# A nanobody against SycN, swap by swap

Our target is the type III secretion chaperone SycN, from Gammaproteobacteria.

Target sequence: MGIELVLDELAYLWGIPLSLEKGAIQIIGKDGSEWFLECPDDSGLLTIHTSLGLRPETVKEYQYWLSLNTNRSKLSFSWVGLQKGIVCLGVSLPSEFLDATLLSNLFDNLYELRENLIQH

Starting nanobody, numbered sequentially like the target: DVQLVESGGGLVQPGGSLRLSCAASGDILSSRSMGWYRQAPGKQRELVATILKSGSTNYADSVKGRFTISRDNAKNTVYLQMNSLRPEDTAVYYCNAAASPLVPSENDYWGQGTLVTVSS

Predicted complex (target, then binder):
């Protein structure tokens, strides 16, 4: 199923418009959090990511976030990284395996994980 | 066509307990995030508790440790157990069924509310 059809179905499910602009969509959550859905042309990969708003400053803090990437019981298929020095959380998968239900569940799972990570 | 009906509100003394119920018409609990919100006179509606499709829960700081959200998918009902009630918990409590815990949506369903009064 094409990504545009999947996004149309998700837009119907969520009741908001979703349209890729230069391969990306920005979504502002109810709590003001900033979320991105990226599906660049020719990549075949869809990525959802959000900022945790946390800026590591010490080696110990960097080590904590890096070590999470190998903790499958905590992150499952998600990853953490840095964008402009701020911790971000995301998940990436082939766009050909998507439907609107799976995509909605991925957002829910990342939302829950984001809340858990910010509180720790 | 989906309706949410809250019940269980009433007058209770400080330190007391109440259990709110939210019955849904139709089988929507398995596919939606459920939540309780409250609105005191002259204040904005605020989030109290959420339960995700996964069963994961989140609470406002003001109620953490005193309130428990739960769901019974077989009965298509969500509950809010409220213990150690305080006068500041006085409000109309609303049940919400959201397509996403993240995205504001016109596709959310709301109940009509049930009044909780905590007073000596």
């Amino acid at each position: 199923m094409g990504i545009e059809l999947v996004l149309d179905e998700l837009a119907y499910l969520w009741g908001i418009p979703l349209s890729l602009e230069k391969g990306a969509i920005q979504i502002i959550g109810k709590d003001g959090s900033e979320w991105f859905l990226e599906c660049p042309d020719d990549s075949g990969l869809l990525t959802i990511h959000t900022s945790l708003g946390l800026r590591p400053e010490t080696v110990k803090e960097y080590q904590y976030w890096l070590s999470l990437n190998t903790n499958r019981s905590k992150l499952s298929f998600s990853w953490v990284g840095l964008q402009k020095g701020i911790v971000c959380l995301g998940v990436s998968l082939p766009s050909e395996f998507l439907d609107a239900t799976l995509l909605s569940n991925l957002f829910d799972n990342l939302y829950e994980l984001r809340e858990n990570l910010i509180q720790h | 066509d989906v309706q949410l009906v809250e019940s269980g509100g009433g007058l209770v003394q400080p330190g007391g307990s109440l259990r709110l119920s939210c019955a849904a018409s139709g089988d929507i609990l398995s596919s939606r995030s459920m939540g309780w919100y409250r609105q005191a006179p002259g204040k904005q509606r605020e989030l109290v508790a959420t339960i995700l499709k996964s069963g994961s829960t989140n609470y406002a700081d003001s109620v953490k440790g005193r309130f428990t959200i739960s769901r019974d998918n077989a009965k298509n009902t969500v509950y809010l157990q409220m213990n150690s009630l305080r006068p500041e918990d006085t409000a109309v409590y609303y049940c919400n069924a959201a397509a996403s815990p993240l995205v504001p949506s016109e596709n959310d369903y709301w109940g009509q509310g049930t009044l909780v009064t905590v007073s000596s």

Every structure and binding effect described here was predicted by computer rather than measured.

## CDR3 and CDR2 side by side

Trial 1 swapped the binder's Asp108 to Trp, in CDR3, and was predicted to be damaging. The aspartate had formed a salt bridge with target Lys30, and the variant could not be placed reliably. A bulky, neutral ring was presumably a poor substitute for that charge.

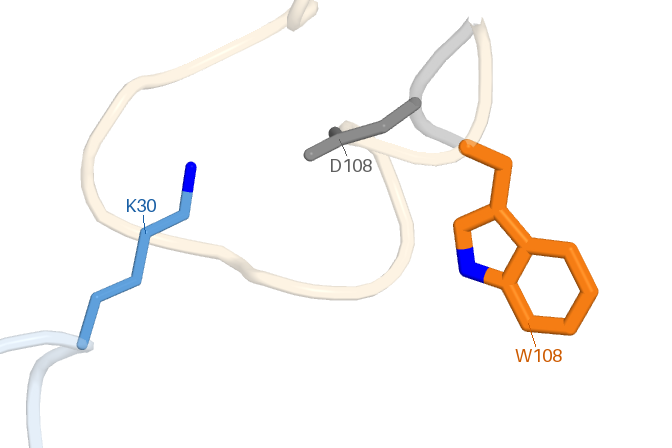
Asp108 to Trp overlaid on the earlier pose, with the old side chain gray, the new one orange and target Lys30 blue. Only one of the repeated predictions is pictured each time, with dashes for its possible hydrogen bonds; the discussion ignores those that don't recur across predictions.

Trial 2 paired Pro101 to Gly with Asn107 to Gly in CDR3, a combination predicted to be damaging. The proline had rested against target Asp108 and Tyr111, while the asparagine had hydrogen-bonded to the backbone of target Tyr12 and Leu13. No dependable complex emerged. Glycines may have loosened the loop, but we cannot divide the blame.

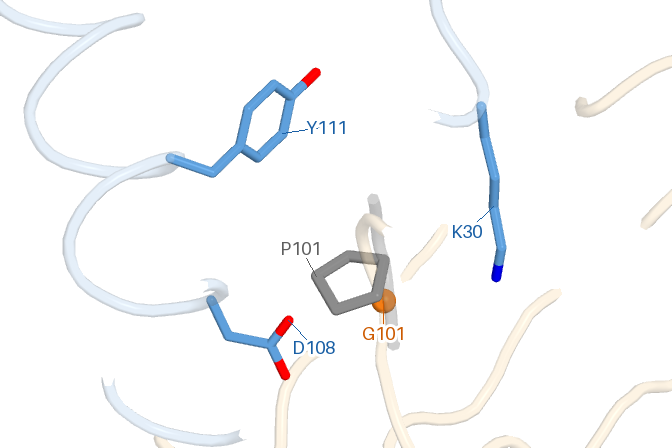
Pro101 to Gly, with target Lys30, Asp108 and Tyr111.

Over in CDR2, trial 3 changed Lys53 to Leu and Ser56 to Tyr, with a damaging predicted effect. The lysine had hydrogen-bonded to target Asn105 and paired with target Asp108; the serine had hydrogen-bonded to target Glu112. The new pose was uncertain, perhaps because greasier side chains suited this polar helix poorly.

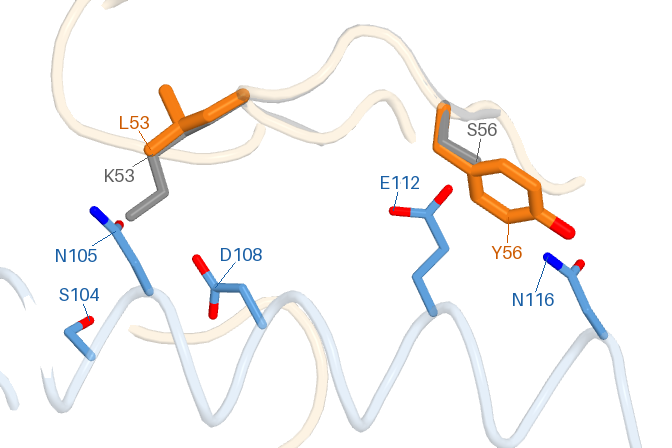
Lys53 to Leu and Ser56 to Tyr on the earlier pose, with target Asn105, Asp108 and Glu112.

Ser105 to Ile, the CDR3 swap of trial 4, was predicted to be damaging. Serine had hydrogen-bonded to the backbone of target Trp14. Isoleucine gave no trustworthy pose, and may have been too bulky so near that backbone.

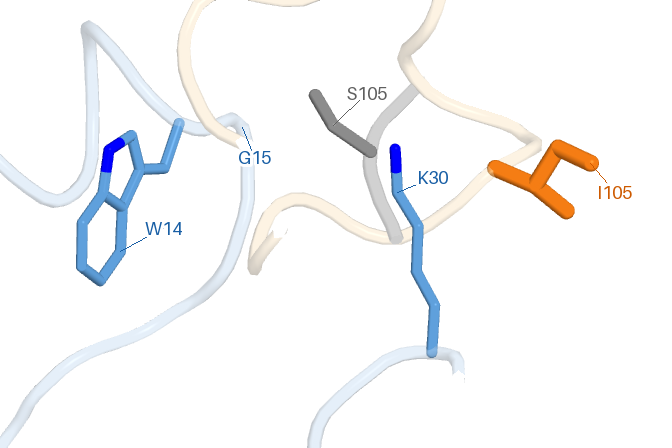
Ser105 to Ile on the earlier pose, with target Trp14, Gly15 and Lys30.

Trial 5 took binder Lys53 to Arg, which was predicted to be tolerated, leaving things about level. Arginine, also long and positive, kept the hydrogen bond to target Asn105 and the salt bridge to target Asp108. The starting design remained the running best.

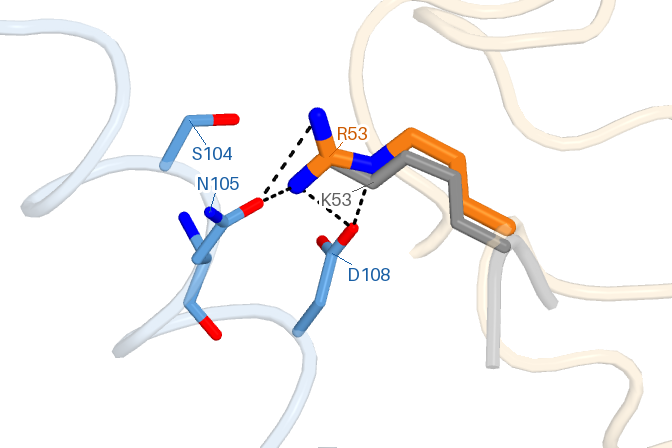
Lys53 to Arg, with target Ser104, Asn105 and Asp108.

## Around the target's Trp14

In trial 6, Glu106 to Pro in CDR3 was predicted to be advantageous. Glutamate had only grazed target Gly15, whereas proline settled against it, and binder Pro104 gained contact with target Gly29. Proline restricts the backbone, so it may have held the loop in a helpful shape. This became the running best.

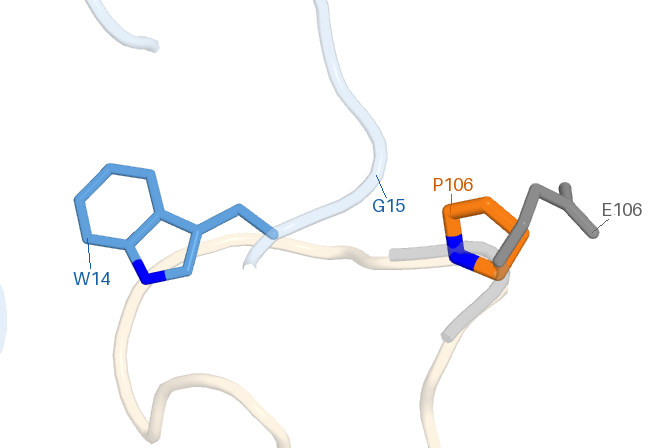
Glu106 to Pro, with target Trp14 and Gly15.

Trial 7 changed Val103 to Glu in the same loop and was predicted to be severely damaging. Valine had nestled against target Trp14 and Ile16, and with glutamate no convincing pose was found. Think of the cost of burying a charge among such hydrophobic neighbours: that is the likely explanation.

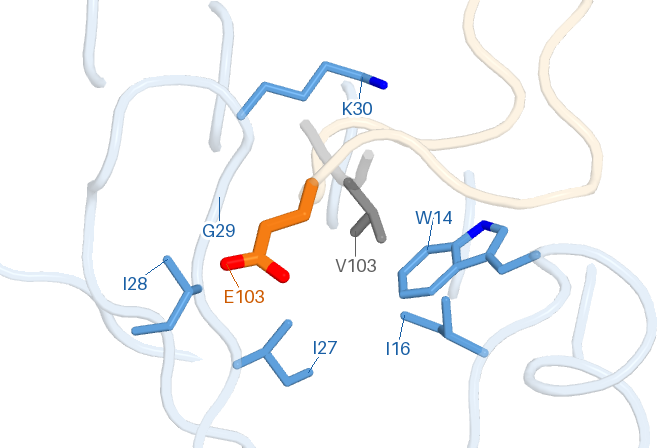
Val103 to Glu, with target Trp14, Ile16 and Ile27.

Binder Ser105 to Thr, in trial 8, was predicted to be tolerated, with no real change. Packing against target Trp14 replaced the hydrogen bond to its backbone. Binder Val103 traded target Ile16 for Ile27, and binder Ala99 and Ser100 lost their packing with Trp14. So that hydrogen bond appeared dispensable, at least with a small side chain. The swap was not kept.

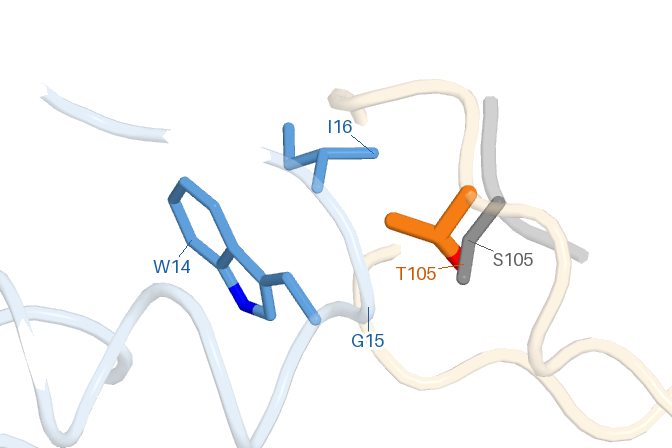
Ser105 to Thr, with target Trp14, Gly15 and Ile16.

## The CDR2 lysine and the CDR3 loop

For trial 9, binder Lys53 to Met, the predicted effect was severely damaging. Lysine had engaged target Asn105 and Asp108, and its replacement left the binder's position unresolved. Methionine has similar reach, which suggests that the charged, hydrogen-bonding tip mattered.

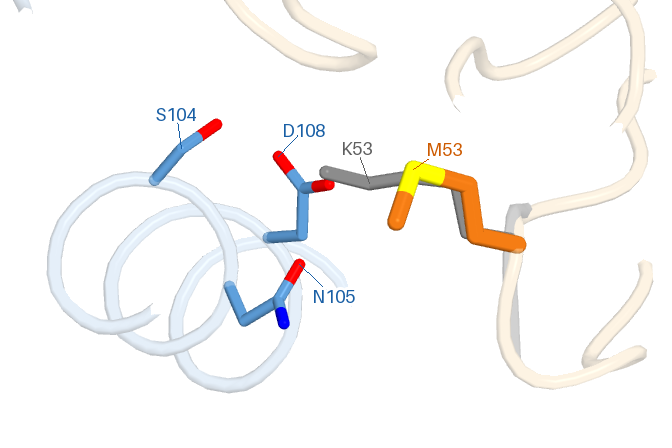
Lys53 to Met on the earlier pose, with target Ser104, Asn105 and Asp108.

Trial 10 combined Ser105 to Ile and Asn107 to Phe in CDR3, and was predicted to be very damaging. The old side chains had hydrogen-bonded along the target backbone from Tyr12 to Trp14. Their larger, nonpolar replacements yielded no reliable complex, possibly through crowding.

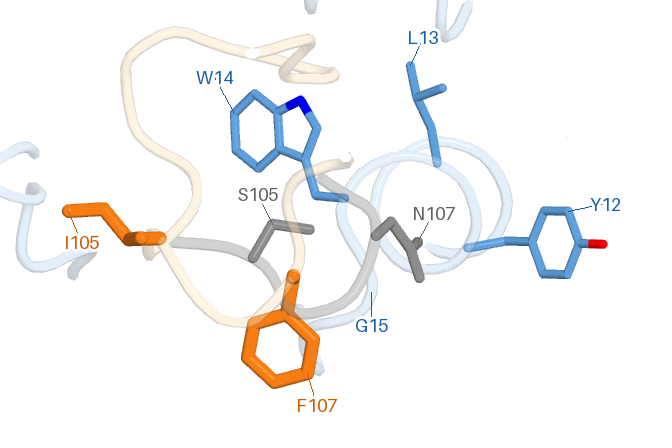
Ser105 to Ile and Asn107 to Phe on the earlier pose, with target Tyr12, Leu13 and Trp14.

Next, trial 11 swapped binder Leu102 to Gln and Ser105 to Leu, together predicted to be heavily damaging. Leu102 had sat among target Gly29, Trp35, Phe107 and Tyr111, its backbone bonded to that of target Lys30. The variant had no clear placement. A polar amide in that aromatic pocket could explain this, as could extra bulk beside target Trp14.

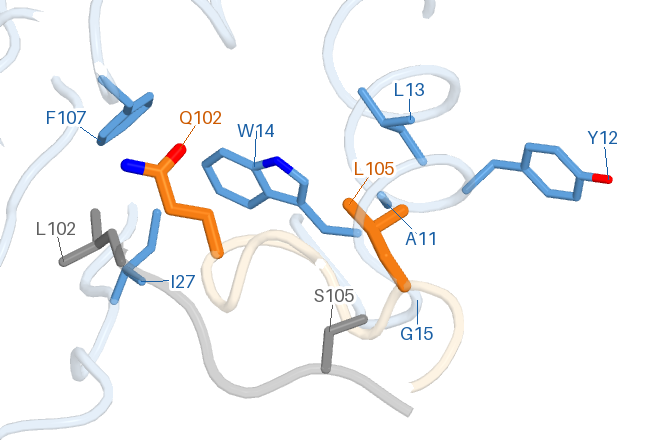
Leu102 to Gln and Ser105 to Leu on the earlier pose, with target Trp14, Ile27 and Phe107.

Ser105 to Gly and Asp108 to Ile, the CDR3 swaps of trial 12, were predicted to be severely damaging. They removed the groups that had reached the target's Trp14 backbone and Lys30, and the resulting pose was doubtful. Either swap could have contributed.

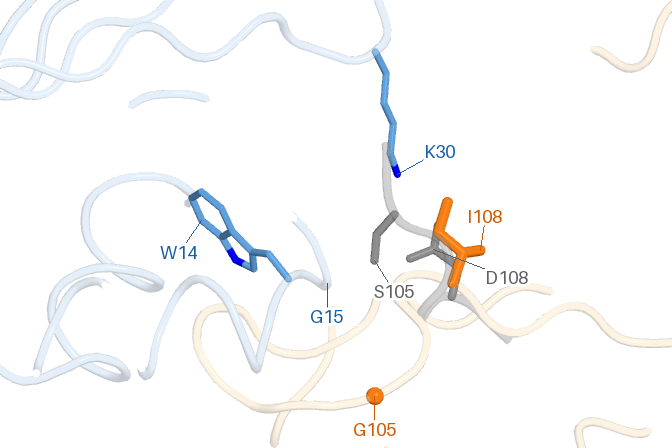
Ser105 to Gly and Asp108 to Ile on the earlier pose, with target Trp14, Gly15 and Lys30.

Trial 13 repeated binder Lys53 to Arg, now alongside Pro106, and it was predicted to be tolerated, essentially neutral. Arginine kept lysine's partners and added a hydrogen bond to target Ser104, while binder Asn107 lost its bond to target Leu13. Notice that a new contact need not mean a gain overall. The running best kept lysine.

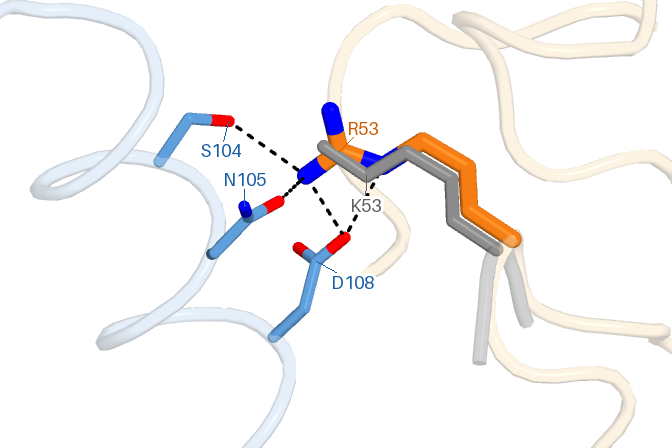
Lys53 to Arg, beside target Ser104, Asn105 and Asp108.

## Along the target's Tyr111 helix

Trial 14 changed Asn58 to Val in CDR2 and was predicted to be strongly advantageous. Asparagine had merely brushed target Glu115; valine lay against target Tyr111, Glu112 and Glu115. Why would valine suit glutamates? Probably their carbon stems and the tyrosine ring offered a nonpolar surface. Meanwhile binder Leu52 shifted from target Glu112 to Tyr111, framework Lys64 hydrogen-bonded to target Gln119, and binder Asn107 lost its bonds to the target backbone. Val58 joined the running best.

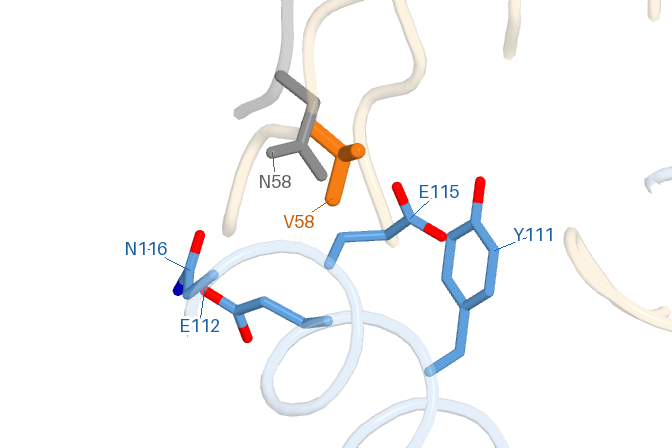
Asn58 to Val, with target Tyr111, Glu112 and Glu115.

In trial 15, Ser56 to Gly in CDR2 and Ala99 to Pro in CDR3 were jointly predicted to be advantageous, and both were carried forward. Glycine gave up serine's hydrogen bond and most of its contact with target Glu112. Alanine had touched target Leu13 and Trp14; proline kept only Trp14.

Elsewhere, binder Leu52 returned from target Tyr111 to Glu112, Pro106 closed in on target Gly15, and Asn107 regained its bond to target Leu13. Binder Leu102 and Val103 lost target Phe107 and Ile16, respectively. These mixed changes did not clearly explain the gain.

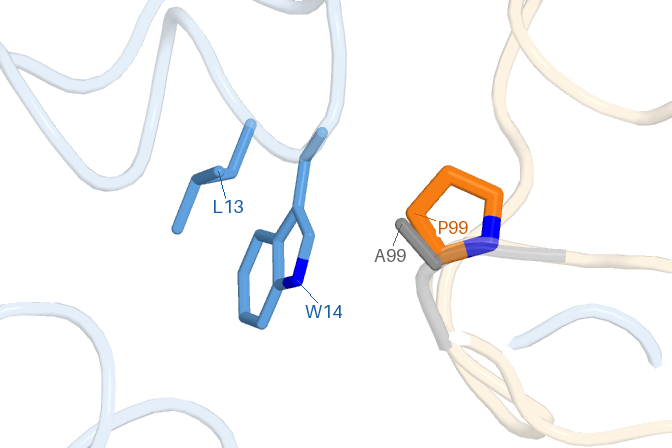
Ala99 to Pro, with target Leu13 and Trp14.

Trial 16 brought Pro101 to Ala and Leu102 to Ile in CDR3, a pair predicted to be advantageous. Alanine stayed against target Tyr111 and made a backbone hydrogen bond to target Asp108, plausibly using the amide hydrogen that proline lacks. Isoleucine retained leucine's contacts and recovered target Phe107. Binder Ser33 and Ser100 also hydrogen-bonded to target Asp108, which lost its salt bridge with binder Lys53, and the backbone of binder Thr57 bonded to target Glu112. Both swaps were kept, though we cannot credit either alone.

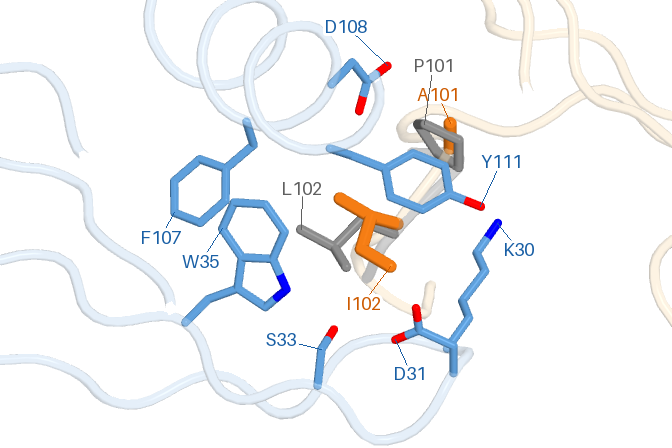
Pro101 to Ala and Leu102 to Ile, with target Trp35, Phe107, Asp108 and Tyr111.

## The interface as a whole

That design was the overall best, predicted to be far better than the start, with a confidently modelled interface. It carried Ser56 to Gly, Asn58 to Val, Ala99 to Pro, Pro101 to Ala, Leu102 to Ile and Glu106 to Pro.

Final sequence: DVQLVESGGGLVQPGGSLRLSCAASGDILSSRSMGWYRQAPGKQRELVATILKSGGTVYADSVKGRFTISRDNAKNTVYLQMNSLRPEDTAVYYCNAAPSAIVPSPNDYWGQGTLVTVSS

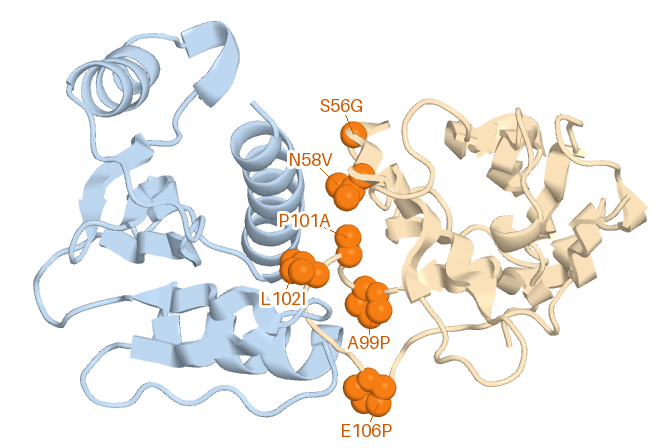
The final complex, with the target pale blue, the binder pale orange and the changed side chains as orange spheres.

So what does SycN want? The predictions favor a hydrophobic centre in CDR3: isoleucine or leucine at 102 against target Trp35, Phe107 and Tyr111, and valine at 103 against target Trp14. Around it, they favor a small serine or threonine at 105, proline at 106 and, less certainly, the original Asn107 and Asp108. In CDR2, they favor valine at 58 against the target helix and lysine or arginine at 53 near target Asn105. Binder Gly56, Pro99, Ala101 and Ile102 earned support only in pairs.

On the binder, the predictions argue against a negative charge at 103, a nonpolar side chain at 53, and hydrophobic bulk at 105 or 108.